Target, a YmaF family protein from Desulfosporosinus (possibly a single domain): MRTGLTHVHSFSFVTSVNDQHSHTIAGQTSLGAAYGVSHVHCYKGTTSWNSGHVHYYSNITGPAIYLADGSHVHCHRGTTAMENNHSHSYCGTDYPSC

Starting antibody Fv: VH: EVQLLESGGGLVQPGGSLRLSCAVSGITISDYDMNWVRQAPGKGLEWIGIIYDGGTKSYATWAKGRFTISRDNSKNTVYLQMNSLRAEDTAVYYCARNGEDYLSFHTMELWGQGTLVTVSS VL: DIQMTQSPSSVSASVGDRVTITCQSSPSINFNFLSWYQQKPGKAPKLLIYEASTLESGVPSRFSGSGSGTDFTLTISSLQPEDFATYYCGGFDTNSYKSTFGGGTKVEIK

In silico complex, binder last:
Amino acid sequence: MRTGLTHVHSFSFVTSVNDQHSHTIAGQTSLGAAYGVSHVHCYKGTTSWNSGHVHYYSNITGPAIYLADGSHVHCHRGTTAMENNHSHSYCGTDYPSC
Amino acid sequence: EVQLLESGGGLVQPGGSLRLSCAVSGITISDYDMNWVRQAPGKGLEWIGIIYDGGTKSYATWAKGRFTISRDNSKNTVYLQMNSLRAEDTAVYYCARNGEDYLSFHTMELWGQGTLVTVSS
Amino acid sequence: DIQMTQSPSSVSASVGDRVTITCQSSPSINFNFLSWYQQKPGKAPKLLIYEASTLESGVPSRFSGSGSGTDFTLTISSLQPEDFATYYCGGFDTNSYKSTFGGGTKVEIK
Repeated sequence: MRTGLTHVHSFSFVTSVNDQHSHTIAGQTSLGAAYGVSHVHCYKGTTSWNSGHVHYYSNITGPAIYLADGSHVHCHRGTTAMENNHSHSYCGTDYPSC
Repeated sequence: EVQLLESGGGLVQPGGSLRLSCAVSGITISDYDMNWVRQAPGKGLEWIGIIYDGGTKSYATWAKGRFTISRDNSKNTVYLQMNSLRAEDTAVYYCARNGEDYLSFHTMELWGQGTLVTVSS
Repeated sequence: DIQMTQSPSSVSASVGDRVTITCQSSPSINFNFLSWYQQKPGKAPKLLIYEASTLESGVPSRFSGSGSGTDFTLTISSLQPEDFATYYCGGFDTNSYKSTFGGGTKVEIK
């Protein structure tokens, strides 16, 4: 059963360089899910194509980080799935939402 | 109504190869992650691997190199190619579809009936 | 691959009993990716609980799940005749992108 949260976040950030290249991770999160006194979002997708391949990624964000204007962001941190015997780490912040 | 139907099981000798099919109706398989799972007689469930909706594959360490998952979107069918079969590969083989719900990622929401593979000399 | 250690391996219980089944992961996993399955003899597994504690549609409220990190629990508050089955936890690891199952818990009539 889904939580009642009704917003998503767009994200776009670059992975680490590995095997002499990087990829862009971009998309939208799930709707929010309760997480203690805060909330989190799930996300998944496929990176941009580079060097002849893509990588799958899937994870859950950190809890909400509130900004001065009352909107909030979430941290995205993890590692992509392996492809062509390598993977990429990533650590980025999504765009604000309310 | 969504249905997953495994086929291609049967008797095979050690060292042989077999390709299993999971025919899917009621949905477009390229929108979903699709797993293969096996169960030896009297034993527990054992995850083999997955093909994600974007085509990326992941395998249990023991399966990598011998088992290969593929998909034919025009036939709405997922395959499991099994090579160098051994007696311990005797099992019922299931395909299973992950949920697409944002909160149910990576749960095996719908299962086929299974197909029996017997590896014996 | 992650390890899912499920206990007990079997339990003998009576109708009306409270049954508790545990699942430990090594390493820890995100609770959003922990699920519980029920399997009756000769049948495919059936999803009961996802996101560690959320009941799948049509699952009776006597089933509940809890936990996070490394320790997860499935509880049947008052066992019914149709609940005699084998139960499995399943988990997904966001580091390796692999799934795994626990070894299973057979719930038998006493």

The site was a patch of strands and loops, centred on target residues Cys42 to Lys44 and Tyr56 to Ile60 and bordered by Ser30, Tyr35 and Thr79 to Ala81. Antibody residues are prefixed H: (heavy) or L: (light) and numbered sequentially along each chain; unprefixed residues are the target's. All structures and binding effects were predicted by computation, and none was measured.

## Trial 1: L:Asn32Tyr

In CDR-L1, L:Asn32 lay against Cys42 and Ile60. With tyrosine there, predicted affinity was higher, and the mutation was kept. The ring touched Val40 and Ile60, while H:Phe105 lost contact with Tyr43. An aromatic ring probably covered this nonpolar patch better than a small amide.

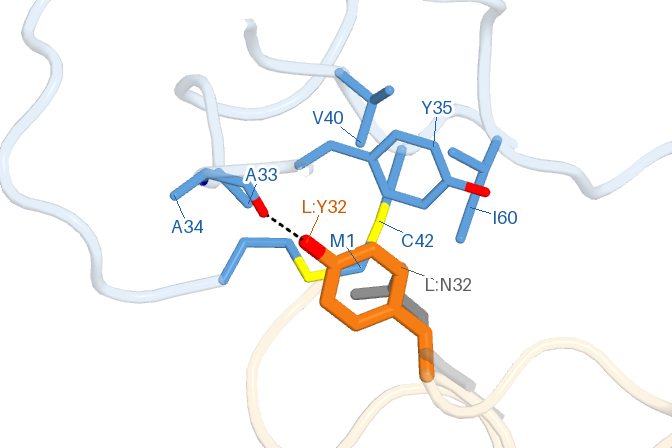
L:Asn32Tyr near Val40, Cys42 and Ile60, with the old side chain gray, the new one orange and target residues blue. These views use one predicted model apiece and draw its polar contacts as dashes; the text follows the consensus of the predictions, so the two can differ.

## Trial 2: L:Tyr97Trp

L:Tyr97, in CDR-L3, contacted Tyr56 to Ser58 and Thr79 to Ala81, and hydrogen-bonded to the backbones of Ser58 and Thr79. Tryptophan was predicted to bind far worse than the best design so far. No reliable complex emerged. The bulkier indole, lacking a hydroxyl, probably could not reproduce tyrosine's fit.

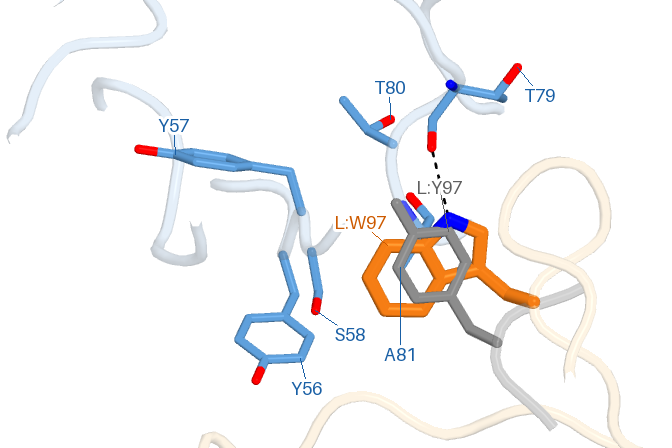
L:Tyr97Trp with Tyr56 to Ser58 and Thr79 to Ala81.

## Trial 3: L:Phe33Ile

L:Phe33, in CDR-L1, rested on Ile60. Isoleucine was predicted to diminish binding and was dropped. It made no lasting target contact, suggesting that hydrophobicity was insufficient without the ring's reach.

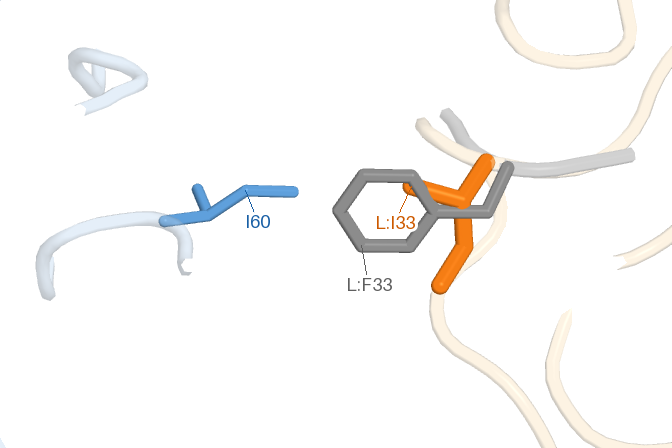
L:Phe33Ile beside Ile60.

## Trial 4: H:Tyr102Leu/L:Asn30Arg/L:Asn95Glu

H:Tyr102, in CDR-H3, covered Ser30, Cys42, Tyr43 and Lys44 and hydrogen-bonded to the Lys44 backbone. L:Asn30 (CDR-L1) grazed Tyr35 and Ile60, and L:Asn95 (CDR-L3) had no consistent partner. Predicted affinity was essentially unchanged, so the set was not kept.

H:Leu102 retained only Ser30 and Lys44, without the hydrogen bond. L:Arg30 leaned on Ile60, and L:Glu95 brushed Thr79. Light-chain gains may have offset a heavy-chain loss.

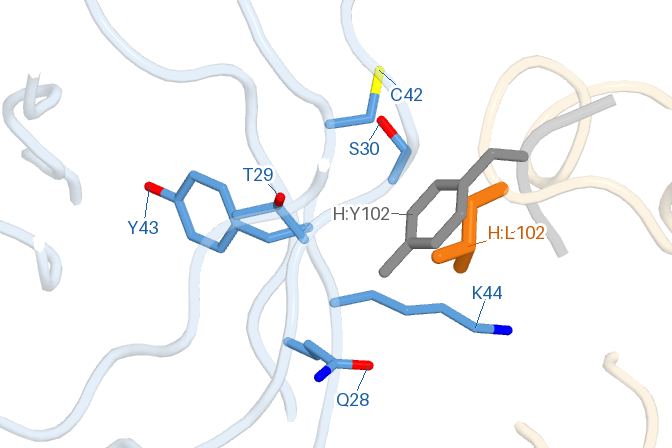
H:Tyr102Leu with Ser30, Cys42, Tyr43 and Lys44.

## Trial 5: H:Gly54Pro/L:Asn30Arg/L:Asn95Glu

The same light-chain pair, replacing two loosely engaged asparagines, was combined with a mutation at H:Gly54, which skimmed Thr46 from CDR-H2. This design was predicted to bind better and became the best design so far.

H:Pro54 sat against Thr46 and Tyr56. L:Arg30 lay along Ile60 and hydrogen-bonded to the Ile60 and Thr61 backbones, while L:Glu95 hydrogen-bonded to Thr79. Proline may have steadied its loop while the longer polar side chains reached new partners, but no mutation could be credited individually.

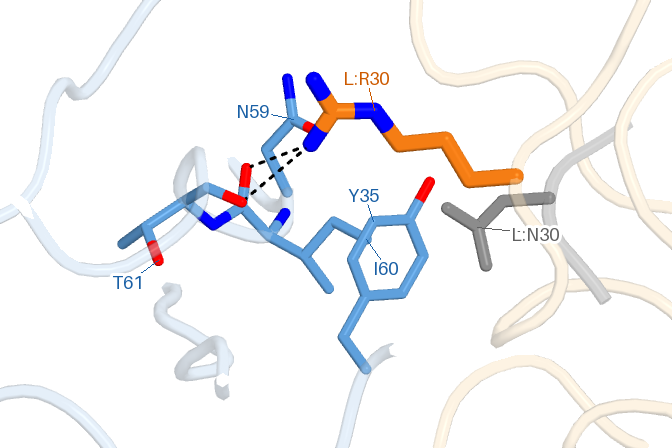
L:Asn30Arg with Tyr35, Asn59, Ile60 and Thr61.

## Trial 6: H:Asp101Thr/H:Tyr102Leu/L:Phe33Leu

H:Asp101, in CDR-H3, then had no stable target contact. H:Tyr102 touched Ser30, Cys42 and Lys44, and L:Phe33 touched Asn59 and Ile60. Predicted affinity was lower, and the mutations were discarded. H:Thr101 found no partner, H:Leu102 lost Cys42 and L:Leu33 lost Asn59. Replacing two rings with leucines plausibly thinned the packing.

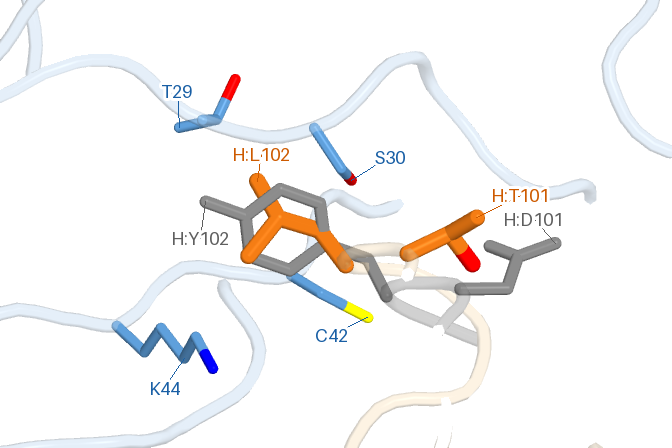
H:Tyr102Leu and H:Asp101Thr near Ser30, Cys42 and Lys44.

## Trial 7: H:Leu103Phe/H:His106Phe/L:Phe33Leu

In CDR-H3, H:Leu103 touched Met1 and H:His106 hydrogen-bonded to Ser58; L:Phe33 lay on Asn59 and Ile60. The variant was far inferior by the score and was set aside.

H:Phe103 met Arg2 and Ala33, and H:Phe106 met Cys42 and Ser58 to Ile60. However, the Ser58 hydrogen bond disappeared, L:Leu33 held only Ile60, and H:Tyr102 lost Cys42. The added rings may have crowded their neighbours while sacrificing a polar interaction.

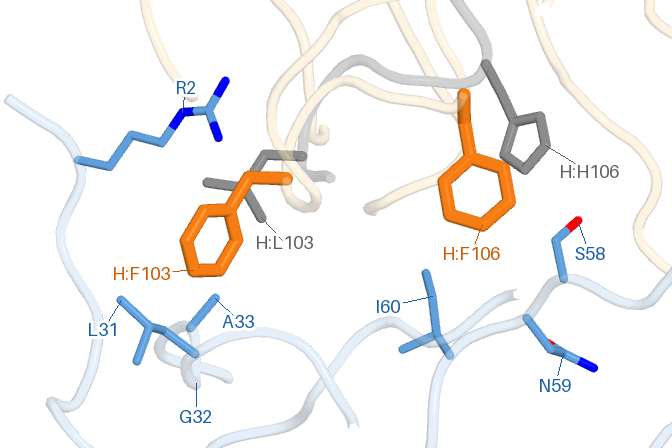
H:Leu103Phe and H:His106Phe with Arg2, Ala33 and Ser58 to Ile60.

## Trial 8: H:Asp33Met/H:Leu103Val/L:Phe31Leu

H:Asp33 (CDR-H1) lightly touched Tyr56, H:Leu103 contacted Met1, and L:Phe31 (CDR-L1) lay against Tyr35. Together the mutations were predicted to diminish binding sharply, and none was kept. The binder could not be placed with confidence. Losing the aromatic contact with Tyr35 was one possible cause among several.

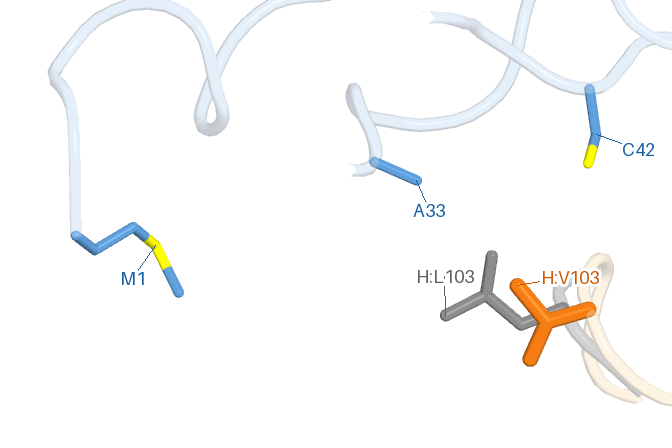
H:Leu103Val with Met1, Ala33 and Cys42.

## Trial 9: H:Leu103Val

Here H:Leu103, the neighbour of Met1, was mutated alone. Valine was predicted to boost binding and was carried forward.

It had no steady target contact itself, but H:Tyr102 regained its hydrogen bond to the Lys44 backbone, while L:Tyr32 lost Val40. The smaller side chain may have let CDR-H3 settle more favorably. The loss in trial 8 therefore probably involved H:Asp33Met, L:Phe31Leu or both.

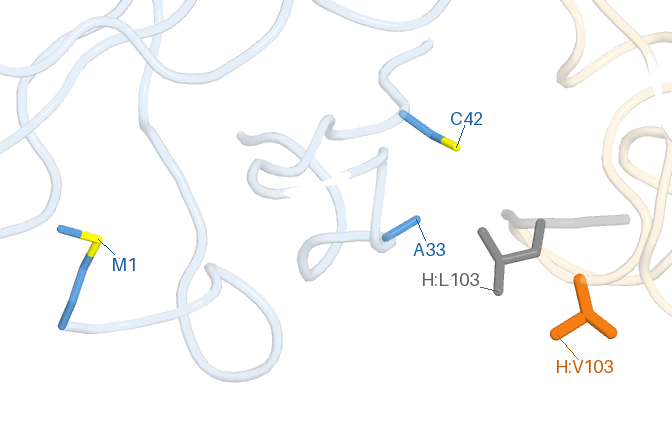
H:Leu103Val near Met1, Ala33 and Cys42.

## Trial 10: H:Thr56Val/H:Tyr102Asn/L:Arg30Glu

H:Thr56, in CDR-H2, touched Tyr56, and H:Tyr102 spanned Ser30 and Cys42 to Lys44. L:Arg30 lay on Ile60, hydrogen-bonding to Asn59 and the Ile60 and Thr61 backbones. The variant was predicted to bind worse and was not retained.

H:Val56 kept Tyr56, but H:Asn102 reached only Ser30. L:Glu30 touched Ile60 without hydrogen bonds, as expected of a carboxylate, which cannot donate to backbone carbonyls. L:Glu95 also lost its bond to Thr79. These losses apparently outweighed gains elsewhere, including a salt bridge from H:Asp33 to Lys44.

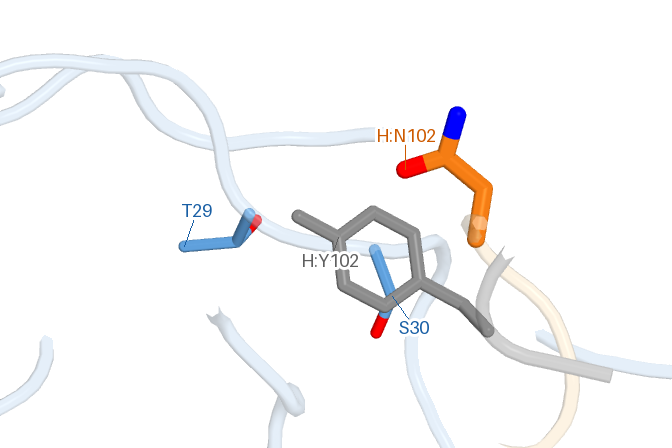
H:Tyr102Asn near Thr29 and Ser30, with the old binder superimposed on the new pose.

## Trial 11: H:Asp53Trp

H:Asp53, in CDR-H2, formed a salt bridge with Lys44. Tryptophan left predicted affinity about level, and aspartate stayed. The indole rested on Tyr56 instead, so aromatic packing seemingly compensated for the lost charge pair.

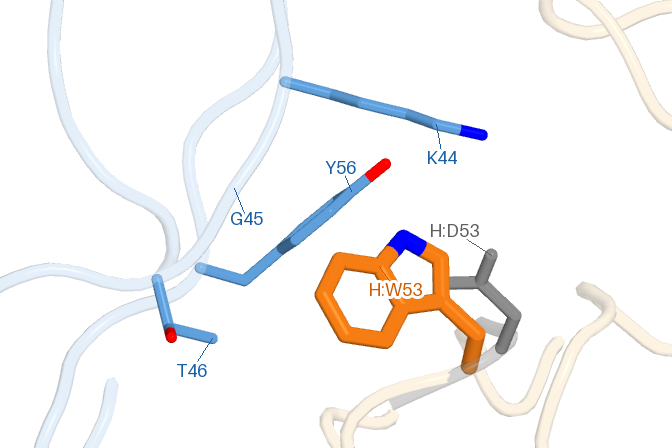
H:Asp53Trp with Lys44, Thr46 and Tyr56.

## Trial 12: L:Arg30Ala/L:Tyr32Trp/L:Tyr97Gln

L:Arg30 hydrogen-bonded along Asn59 to Thr61, L:Tyr32 touched Cys42 and Ile60, and L:Tyr97 bridged the Ser58 and Thr79 segments. Predicted affinity was far lower, and the set was rejected. No trustworthy pose remained. Given trial 2, losing L:Tyr97 was a likely contributor, though the other mutations may also have mattered.

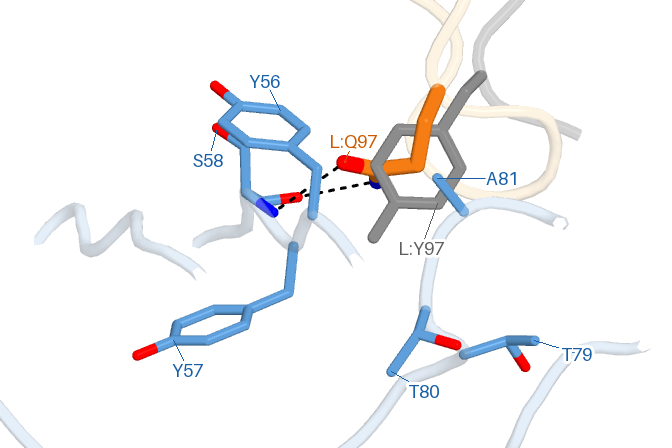
L:Tyr97Gln with Tyr56 to Ser58 and Thr79 to Ala81.

## Trial 13: L:Tyr32Val

L:Tyr32 lay over Cys42 and Ile60. Valine proved inferior by the score, so tyrosine remained. Valine touched both residues too, but H:Tyr102 lost Tyr43 and Lys44, including the backbone hydrogen bond. The ring may thus have helped support the neighbouring heavy-chain loop.

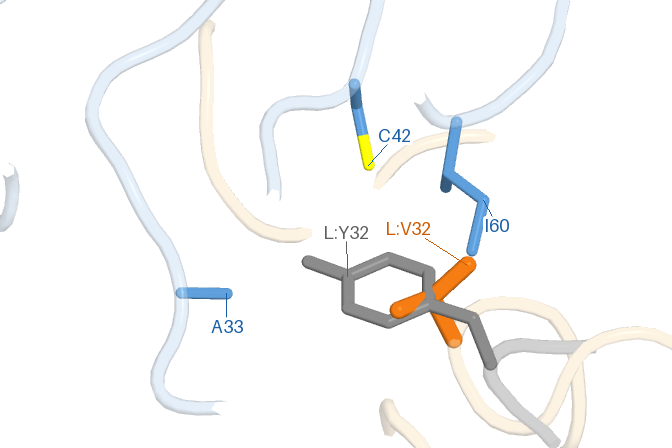
L:Tyr32Val with Ala33, Cys42 and Ile60.

## Trial 14: H:Tyr52Ser/H:Asp101Ala/H:Tyr102His

H:Tyr52, in CDR-H2, sat against Tyr56. H:Asp101 by now formed a salt bridge with Lys44, and H:Tyr102 covered Ser30 and Cys42 to Lys44. The mutant was predicted to bind much worse and was dropped. Its placement was uncertain, but removing two tyrosines and a charge partner plausibly cost too much heavy-chain contact.

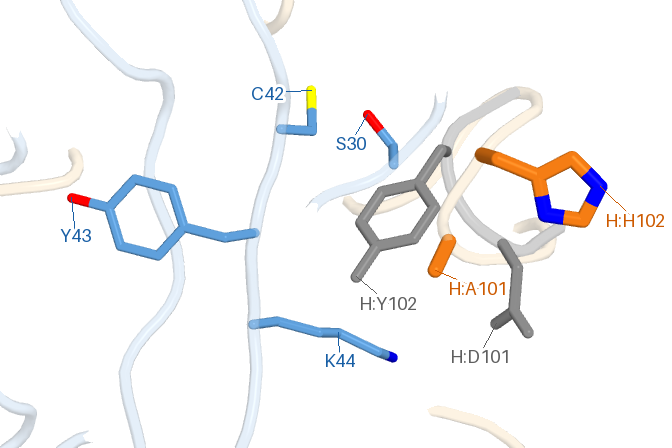
H:Tyr102His and H:Asp101Ala with Ser30, Cys42, Tyr43 and Lys44.

## Trial 15: H:Tyr52Val/L:Arg30Tyr/L:Glu95His

H:Tyr52 contacted Tyr56, L:Arg30 hydrogen-bonded along Asn59 to Thr61, and L:Glu95 hydrogen-bonded to Thr79. These mutations were predicted to diminish binding greatly and were not adopted. Without a dependable pose, the cause stayed unresolved, although all three replaced residues had engaged the target.

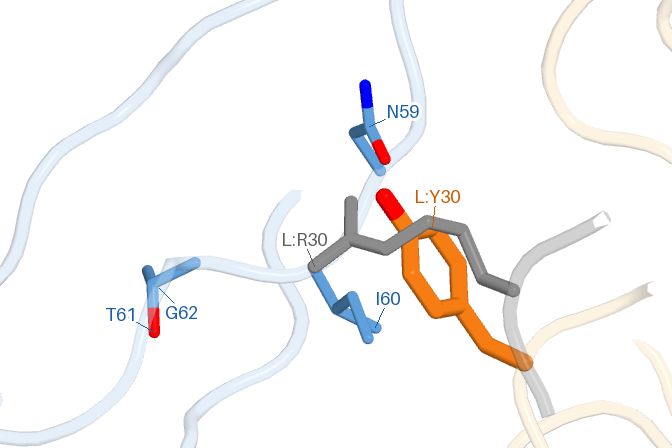
L:Arg30Tyr beside Asn59, Ile60, Thr61 and Gly62.

## The final design and the target's preferences

The best design overall came from trial 9 and carried H:Gly54Pro/H:Leu103Val/L:Asn30Arg/L:Asn32Tyr/L:Asn95Glu. It was predicted to bind far better than the start, with a confidently modelled interface.

Final sequence: VH: EVQLLESGGGLVQPGGSLRLSCAVSGITISDYDMNWVRQAPGKGLEWIGIIYDPGTKSYATWAKGRFTISRDNSKNTVYLQMNSLRAEDTAVYYCARNGEDYVSFHTMELWGQGTLVTVSS VL: DIQMTQSPSSVSASVGDRVTITCQSSPSIRFYFLSWYQQKPGKAPKLLIYEASTLESGVPSRFSGSGSGTDFTLTISSLQPEDFATYYCGGFDTESYKSTFGGGTKVEIK

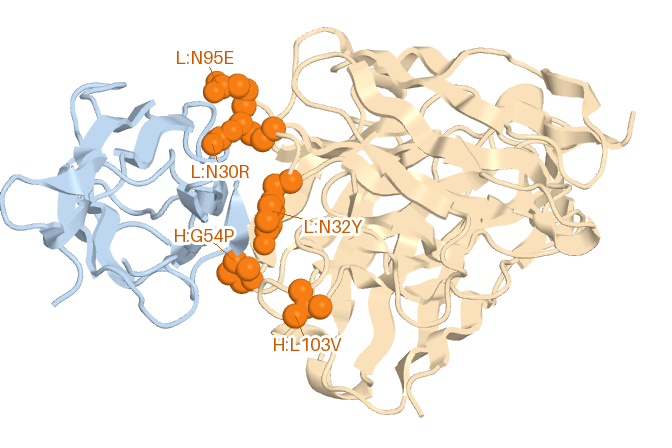
The final complex, with the target pale blue, the binder pale orange and side chains differing from the start as orange spheres.

The predictions favored an aromatic framework. Single mutations supported L:Tyr97 between the Ser58 and Thr79 segments, L:Tyr32 over Cys42 and Ile60, and L:Phe33 against Ile60. They also favored valine over leucine at H:103, even without direct contact. Evidence for H:Tyr102 along Cys42 to Lys44, H:Tyr52 on Tyr56 and L:Phe31 on Tyr35 came only from combined mutations.

Around those rings, the favored design placed hydrogen-bond donors near Asn59 to Thr61 (L:Arg30), polar partners at Ser58 (H:His106) and Thr79 (L:Glu95), and proline against Thr46 and Tyr56 (H:Pro54), though none was tested alone. H:Asp53 and H:Asp101 paired with Lys44, but H:53 also tolerated tryptophan.

The predictions argued against shrinking the contacting rings, enlarging L:Tyr97 to tryptophan, or giving up several hydrogen bonds at once. Extra hydrophobic bulk was no guarantee of improvement.